Substitutions in a nanobody against a halobacterial VapC toxin

The target is a VapC family toxin from a type II toxin-antitoxin system of Halobacteria.

Target sequence: MSVPDRVVFDIEPIVAHADDEPGSESVEEYLNAITAENATGYISRVNLTEIRYIIARKYDRNVADEYLDWLLDLGLTPVNIEALWDNAAEYVIEYNPSLGDSFALATAEAVDGTLLVGADDDYDDITTVAIERFREDPA

Starting nanobody, numbered sequentially along the chain: EVQLVESGGGLVQPGGSLRLSCAASGFTFGIYIMSWVRQAPGKGLEWIGRIFSARSIKYNPSLKSLVTISRDNSKNTLYLQMNSLRAEDTATYYCARAKVTLRNHAATDTSGIDYWGQGTTVTVSS

A model of the two together, with the target as the first chain:
């Protein structure tokens, strides 16, 4: 199974990995590739904000800080809001995703990368960025 | 095939120091929590500590002053430095791994370990 050269994360694959949810092993393959320098991983600062408070609410602030330190140490490249905000607004206007999802889409466009998403079909109509799913969740 | 191979054990005199190594293969070392656990003859498992990243290391409080855990991800190797060894430190020392999850990060025991090495024996004796 090949991993794209440039992979963009939102919160869903990260939380799935952190909490050992379905699809965690699939996310691990992307993280392996990034650690081995066979792929470059990106994440917006907005999505990092979301991950920090989600983990802190579920566990505590120390656990959140240590997990984020690990993510960045393995090689995820943060992308600053300044590069993203205008295109994120366009994604909200065109597709009405969450604000966090709009920044993830804007990040994928900015780095010409593949956005890693879950089973949500909100992305079916988006053609401006490459999309891969780390899990399927058929009802 | 996942392999964890400990080395560096042997006979050491009281007061001495010893550095154990664990060579990892068959998985991406840098994305796993790594742990040291020991078992003295006739006793249960004693968790020594775990390392999440170079800046995130947790130790068994009773051993914290005696041991130092480190890892070198470029060499796929986990280390245990032990100082001021005493006879009570005689044990088989195991390298172990766990997935980086929030539950396993919070653990201060052997829960969540999914693979164990064969162990290396340290004997502290005159």
């Amino acid at each position: 199974m090949s991993v794209p050269d440039r992979v963009v994360f939102d919160i869903e694959p990260i939380v799935a990995h952190a909490d050992d949810e379905p699809g965690s092993e699939s996310v691990e393959e992307y993280l392996n590739a990034i650690t081995a320098e066979n792929a470059t991983g990106y994440i917006s600062r907005v999505n990092l904000t979301e991950i920090r408070y989600i983990i802190a609410r579920k566990y505590d602030r120390n656990v959140a800080d240590e997990y984020l330190d690990w993510l960045l140490d393995l090689g995820l490249t943060p992308v600053n809001i300044e590069a993203l905000w205008d295109n994120a607004a366009e994604y909200v206007i065109e597709y009405n995703p969450s604000l966090g999802d709009s920044f993830a889409l804007a990040t994928a466009e900015a780095v010409d990368g593949t956005l890693l998403v879950g089973a949500d079909d909100d992305y079916d109509d988006i053609t401006t960025v490459a999309i891969e799913r780390f899990r399927e969740d058929p009802a | 095939e996942v392999q964890l191979v400990e080395s560096g054990g042997g006979l050491v005199q009281p007061g001495g120091s010893l550095r154990l190594s664990c060579a990892a293969s068959g998985f991406t070392f840098g994305i796993y929590i790594m742990s040291w656990v020991r078992q003295a003859p006739g006793k249960g498992l004693e968790w020594i500590g775990r390392i999440f990243s170079a800046r995130s290391i947790k130790y068994n409080p009773s051993l914290k002053s005696l041991v130092t855990i480190s890892r070198d991800n470029s060499k796929n190797t986990l280390y245990l430095q032990m100082n001021s060894l005493r006879a009570e430190d005689t044990a088989t020392y195991y390298c172990a791994r766990a997935k980086v999850t929030l539950r396993n990060h919070a653990a201060t025991d052997t829960s969540g370990i999914d693979y164990w090495g064969q162990g290396t024996t340290v004997t502290v004796s005159s």

All structures and binding outcomes here come from computational prediction, and none has been measured.

Round 1 changes Lys99 to His and Leu102 to Trp, both in the nanobody's CDR3. Together they are predicted to destabilize the complex. Neither the starting design nor this variant can be placed reliably on the target, so there are no contacts to explain the result, and neither substitution can be blamed alone. The starting design remains the current lead.

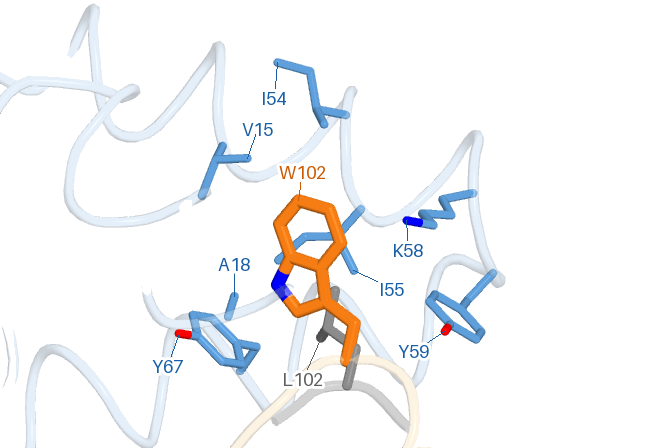
Leu102 to Trp, with the old side chain in gray, the new one in orange, and target residues including Ala18, Ile55, Tyr59 and Tyr67 in blue. Dashes in these pictures mark polar contacts in a single prediction; the discussion ignores those that don't recur across predictions.

Round 2 changes Val100 to Tyr in CDR3, which is also predicted to destabilize the complex. A compact branched side chain gives way to a large aromatic one, but with the binding geometry still uncertain, no structural reason can be given.

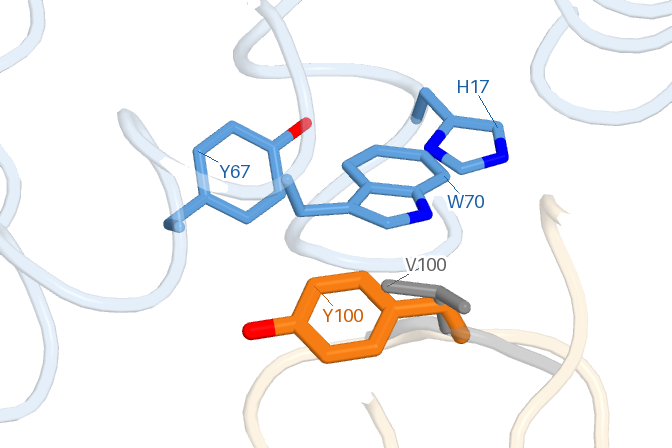
Val100 to Tyr beside target His17, Tyr67 and Trp70.

Round 3 combines Arg55 to Asn in CDR2 with Leu102 to Trp. The predicted complex is less stable than with the starting design, which stays in place. Again there is no dependable model of the interface, and since Trp102 comes with a second change both times, its own effect is unresolved.

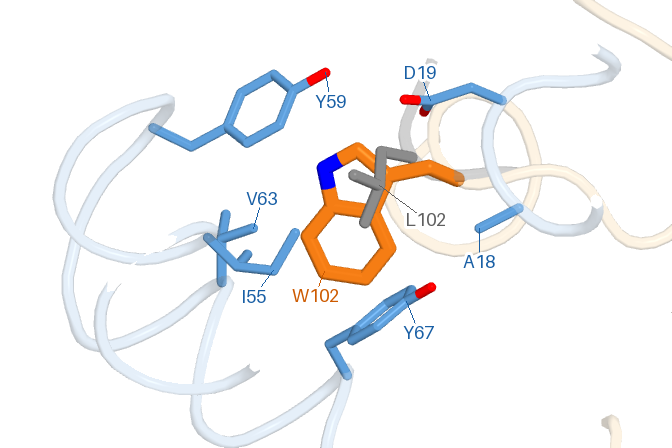
Leu102 to Trp near target Ala18, Ile55, Tyr59, Val63 and Tyr67.

Round 4 changes Ile31 to Leu in CDR1. This is predicted to stabilize the complex, and the variant becomes the current lead. The nanobody now takes a well-defined position, with its new leucine against target Glu28, Asn32, Trp70, Leu74 and the target's own Leu31. Isoleucine and leucine are equal in size but branch at different carbons, so the gain probably reflects a better fit to this helical surface.

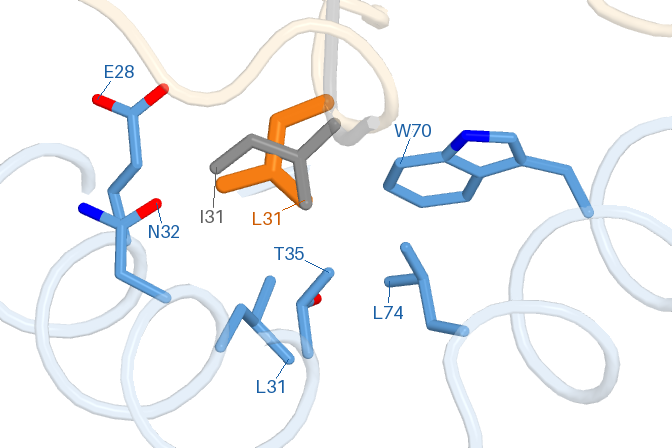
Nanobody Ile31 to Leu among target Glu28, Leu31, Asn32, Trp70 and Leu74.

Round 5 changes Leu102 to Tyr and is predicted to destabilize the complex severely. In the current lead, Leu102 nestles among target Ala18, Ile55, Tyr59 and Tyr67, and its backbone hydrogen-bonds to the backbone of Ala18. With tyrosine, the nanobody no longer docks convincingly. The rigid ring and its hydroxyl may be too bulky for this largely hydrophobic site.

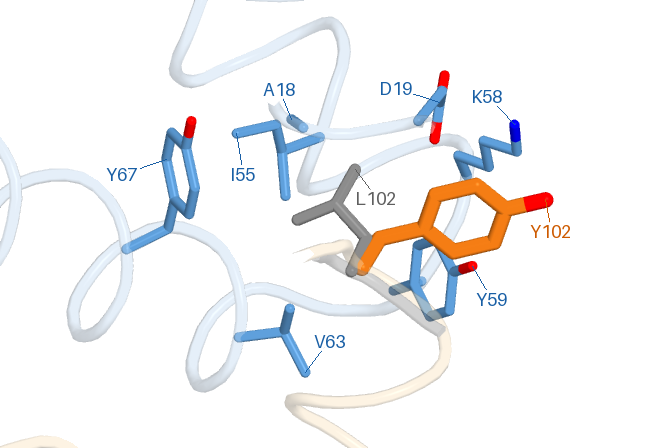
Leu102 to Tyr, overlaid on the earlier design's pose, with target Ala18, Ile55, Tyr59 and Tyr67.

Round 6 changes His105 to Trp in CDR3, and predicted stability falls. Both residues lie against target Val63 and Glu66 and hydrogen-bond to Glu66, so the larger ring finds no new partners. Meanwhile nanobody Val100 loses contact with target Tyr67, suggesting that the extra bulk displaces another part of the loop.

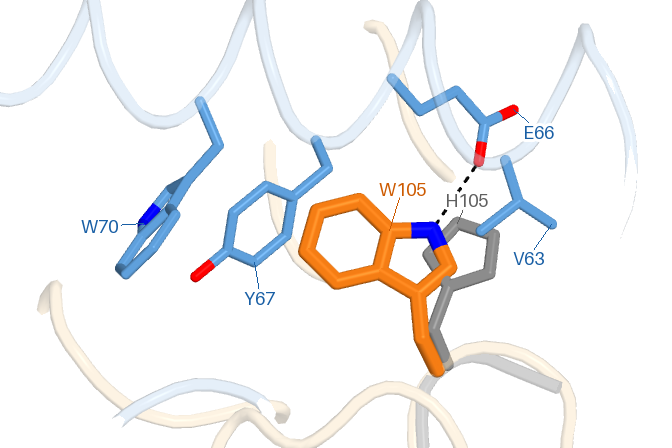
His105 to Trp beside target Val63, Glu66, Tyr67 and Trp70.

Round 7 pairs Gly30 to Leu in CDR1 with Leu102 to Val. The pair is predicted to destabilize the complex. Leu30 keeps the backbone hydrogen bond to target Trp70 and adds contact with Thr35 and Leu74, while Val102 retains the leucine's partners and also touches target Val63. These contacts do not explain the loss, and either substitution could be responsible.

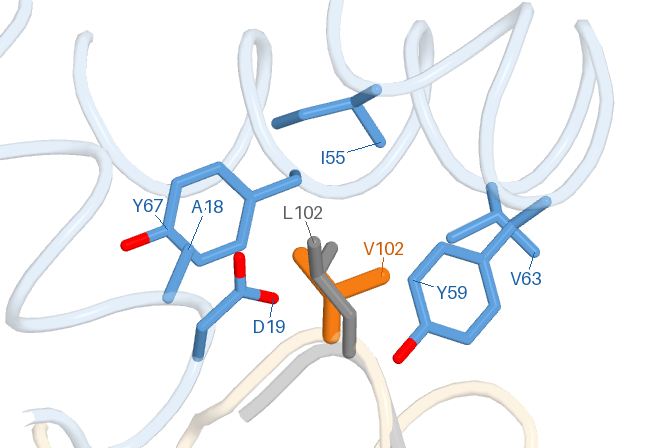
Leu102 to Val among target Ala18, Ile55, Tyr59, Val63 and Tyr67.

Round 8 changes Val100 to Asp, giving a large predicted destabilization. Valine rests against the aromatic rings of target Tyr67 and Trp70, whereas the aspartate variant has no trustworthy bound arrangement. A likely cause is the cost of stripping water from a carboxylate to set it against a mostly nonpolar surface.

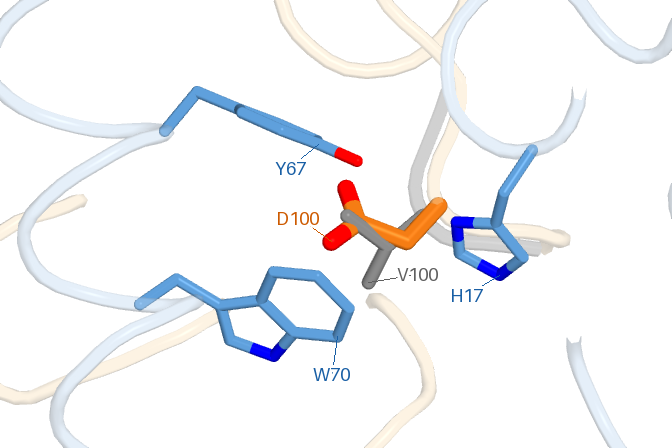
Val100 to Asp, overlaid on the earlier design's pose, with target His17, Tyr67 and Trp70.

Round 9 changes the nanobody's Leu31 to Arg. This too is predicted to destabilize the complex greatly. The leucine covers a patch that includes target Trp70 and Leu74, and with arginine the whole binding mode becomes uncertain. Target Glu28 is nearby, but a long charged side chain apparently cannot stand in for the hydrophobic packing.

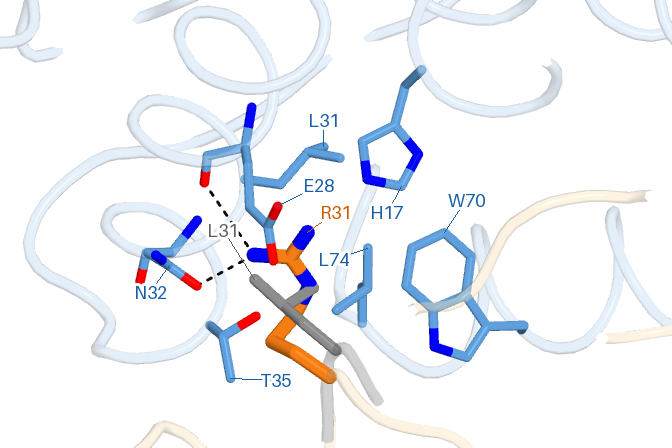
Nanobody Leu31 to Arg near target Glu28, Asn32, Trp70 and Leu74.

Round 10 changes Gly30 to Ala, which is predicted to stabilize the complex and joins Leu31 in the current lead. The backbone hydrogen bond to target Trp70 persists, and elsewhere nanobody Arg55 gains a salt bridge to target Asp69. Alanine makes no new contact itself. It permits fewer backbone conformations than glycine, so it may steady CDR1 while adding little bulk.

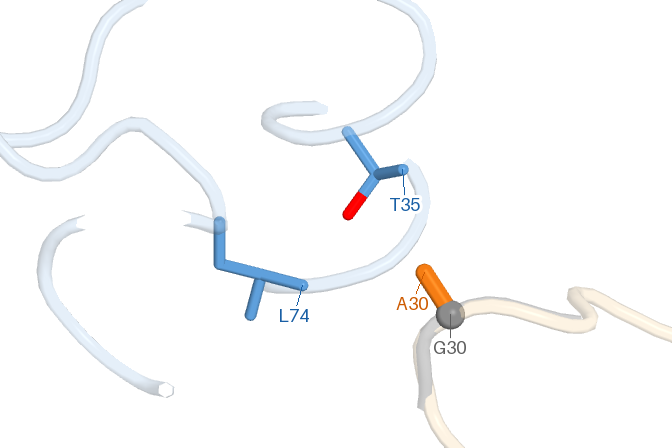
Gly30 to Ala beside target Thr35 and Leu74.

Round 11 changes His105 to Ile. The modelled complex becomes more stable, and Ile105 is carried forward. Isoleucine gives up the hydrogen bond to target Glu66, but still lies against Val63 and Glu66 and now reaches Tyr67. Nanobody Arg50 forms a salt bridge with Glu66, Val100 meets target His17, and Thr101 meets target Asp20, although the Arg55 bridge to Asp69 disappears. An aliphatic side chain seems to fit here better than either the histidine or the tryptophan ring.

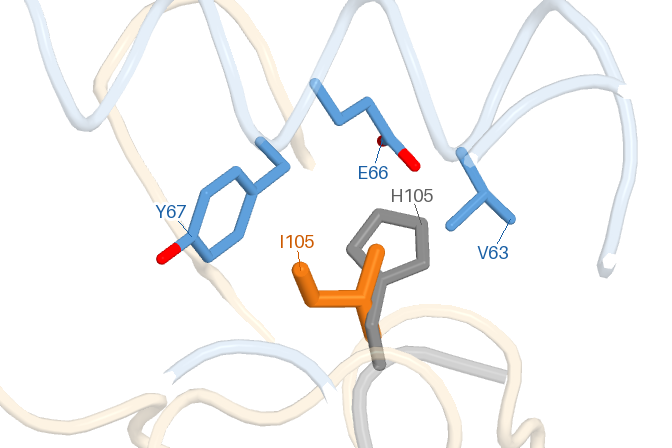
His105 to Ile beside target Val63, Glu66 and Tyr67.

Round 12 changes Leu102 to Pro and is predicted to destabilize the complex. The backbone hydrogen bond with target Ala18 is lost, as is contact with Val63. Nanobody Leu31, Phe52 and Val100 also lose some packing, though Arg103 gains some against target Tyr59. Proline has no amide hydrogen and constrains the backbone, which plausibly spoils the pairing with Ala18.

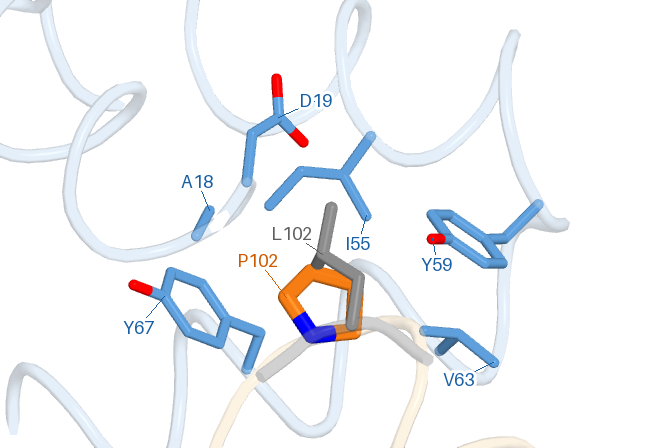
Leu102 to Pro among target Ala18, Ile55, Tyr59, Val63 and Tyr67.

Round 13 changes Leu102 to Glu, again lowering predicted stability. Glutamate keeps the backbone bond to target Ala18 and forms a salt bridge with Lys58, but it leaves Tyr67 and sits close to the negative charge of Asp19. Other CDR3 contacts with target His17 and Tyr59 go as well. The salt bridge probably cannot pay for the repulsion and for placing a charge among hydrophobic residues.

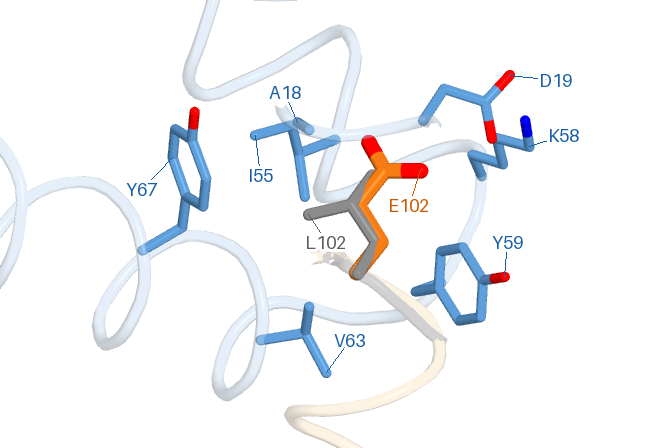
Leu102 to Glu near target Ala18, Asp19, Ile55, Lys58 and Tyr59.

Round 14 changes Val100 to Tyr, this time in the current lead, and is predicted to destabilize the complex. Tyrosine still touches target Tyr67 and Trp70 but not His17. Nanobody Phe52 loses its contacts with Tyr67 and Trp70, and Arg50 loses its salt bridge to target Glu66. The larger ring appears to crowd its own neighbors off a shared surface.

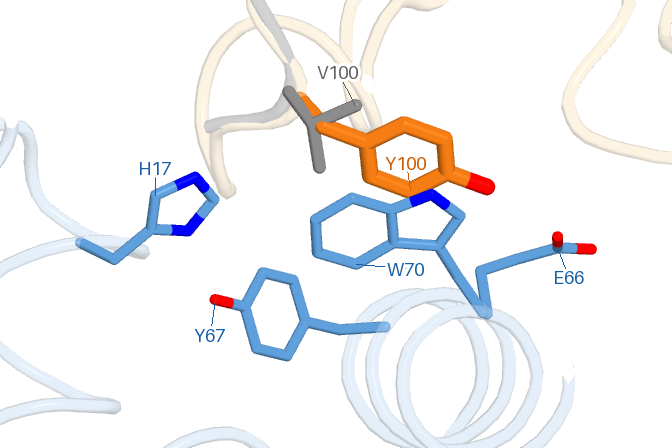
Val100 to Tyr beside target His17, Glu66, Tyr67 and Trp70.

Round 15 changes Leu102 to Met. Predicted stability is essentially unchanged, so the current lead keeps leucine. Methionine preserves the backbone bond to target Ala18 and most of the packing, trading Tyr67 for Asp19 and Lys58, while nanobody Arg103 loses a backbone hydrogen bond to target Tyr59. A flexible nonpolar side chain of about leucine's size seems to serve equally well.

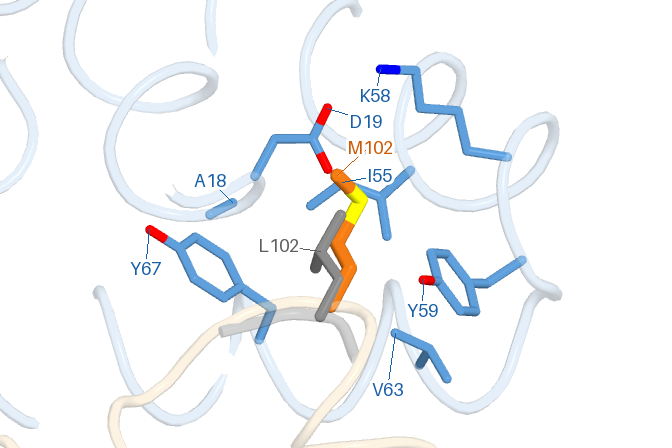
Leu102 to Met among target Ala18, Asp19, Ile55, Lys58, Tyr59 and Val63.

Round 16 changes Val100 to Asn, and the complex is predicted to be far less stable. Of the valine's target partners, His17, Tyr67 and Trp70, only Trp70 remains. Nanobody Tyr32 gains a hydrogen bond to target Glu28, while Arg103 loses its bond to Tyr59. Since neutral asparagine fares badly just as aspartate does, the problem is probably polarity and not charge alone.

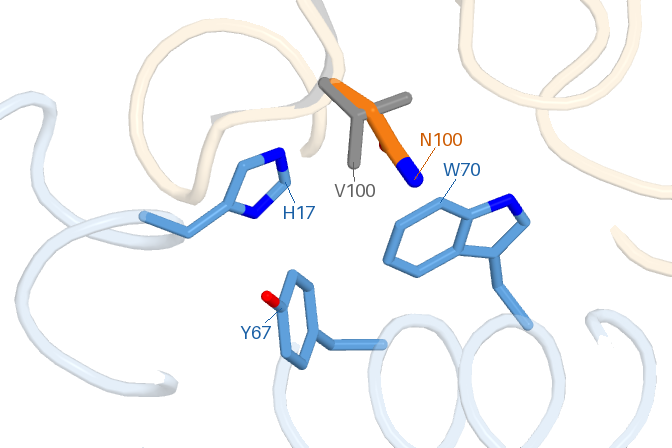
Val100 to Asn beside target His17, Tyr67 and Trp70.

Round 17 changes the nanobody's Leu31 to Asp, which is predicted to destabilize the complex. Aspartate hydrogen-bonds to target Thr35 and still touches Trp70, but lets go of Asn32 and Leu74. Nanobody Thr28 also loses its hydrogen bond to Asn32. As with arginine, a charged group looks like a poor exchange for leucine's nonpolar surface.

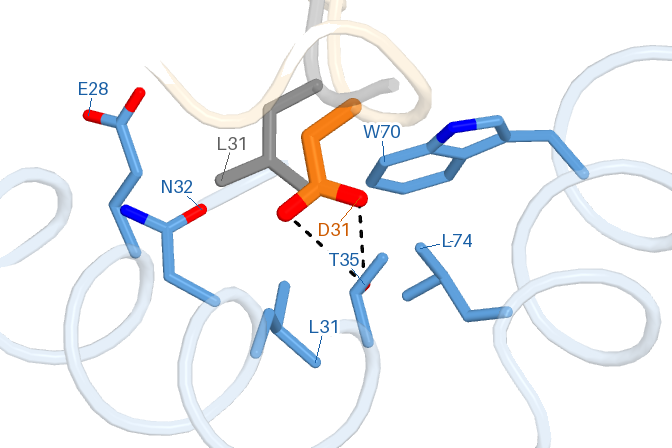
Nanobody Leu31 to Asp near target Asn32, Thr35, Trp70 and Leu74.

Round 18 combines Phe52 to Ile in CDR2 with Thr101 to Arg in CDR3. The pair is predicted to stabilize the complex greatly, and both are kept. Where threonine only touches target Asp20, arginine forms salt bridges with Asp20 and Glu28 and hydrogen-bonds to the side chain and backbone of His17. Ile52 keeps the phenylalanine's contact with target Trp70 but not those with Glu66 and Tyr67. Elsewhere, nanobody Leu102 gains contact with target Asp19, Val100 leaves His17, and Ser56 and Arg103 lose hydrogen bonds to target Glu66 and Tyr59, respectively. The arginine's polar network is an appealing explanation, but neither substitution is tested alone, so the credit belongs to the pair.

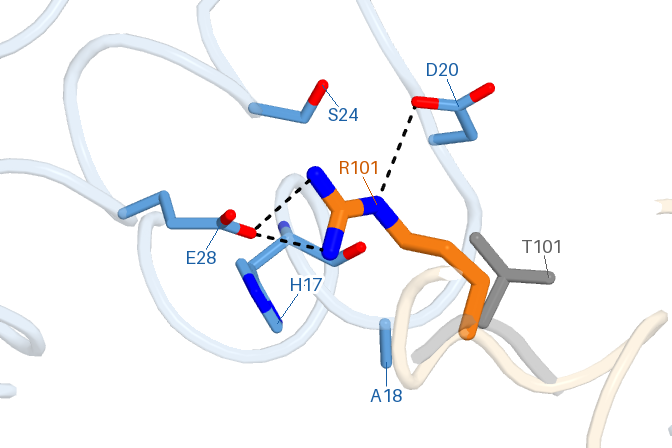
Thr101 to Arg among target His17, Ala18, Asp20, Ser24 and Glu28.

The best design overall is the one from round 18, carrying Gly30 to Ala, Ile31 to Leu, Phe52 to Ile, Thr101 to Arg and His105 to Ile. It has a confidently modelled interface and is predicted to form a far more stable complex than the starting nanobody.

Its sequence: EVQLVESGGGLVQPGGSLRLSCAASGFTFALYIMSWVRQAPGKGLEWIGRIISARSIKYNPSLKSLVTISRDNSKNTLYLQMNSLRAEDTATYYCARAKVRLRNIAATDTSGIDYWGQGTTVTVSS

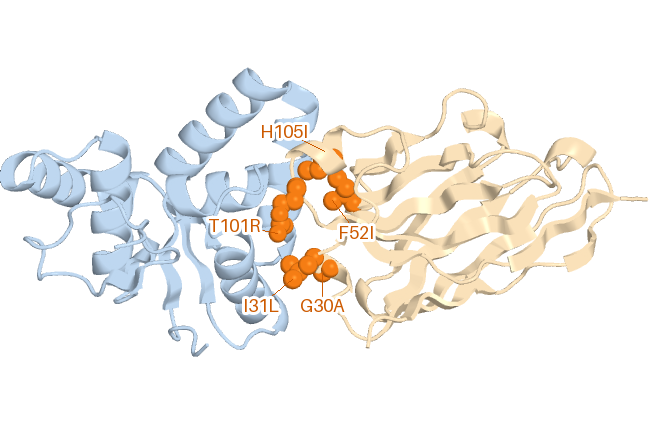
The whole final complex, with the target in pale blue, the nanobody in pale orange, and side chains that differ from the start as orange spheres.

For this target, the predictions favor modestly sized aliphatic side chains against the helices. Nanobody Leu31 covers target Trp70 and Leu74, Val100 sits on Tyr67 and Trp70, and Ile105 lies along Val63, Glu66 and Tyr67. Position 102 does best with leucine or methionine, packed against target Ile55, Tyr59 and Val63 with its backbone bonded to Ala18. Alanine is preferred to glycine at position 30, and Ile52 with Arg101 is favored as a pair.

Around that core, the best model matches the target's acidic residues with positive charges on the nanobody: Arg50 with Glu66, Arg55 with Asp69 and Asp73, Lys99 with Glu25, Arg101 with Asp20 and Glu28, and Arg103 with Asp20. None of these bridges is tested in isolation. The predictions argue against charged residues at 31, small polar or acidic residues at 100, glutamate or proline at 102, and large aromatic rings at 100, 102 or 105.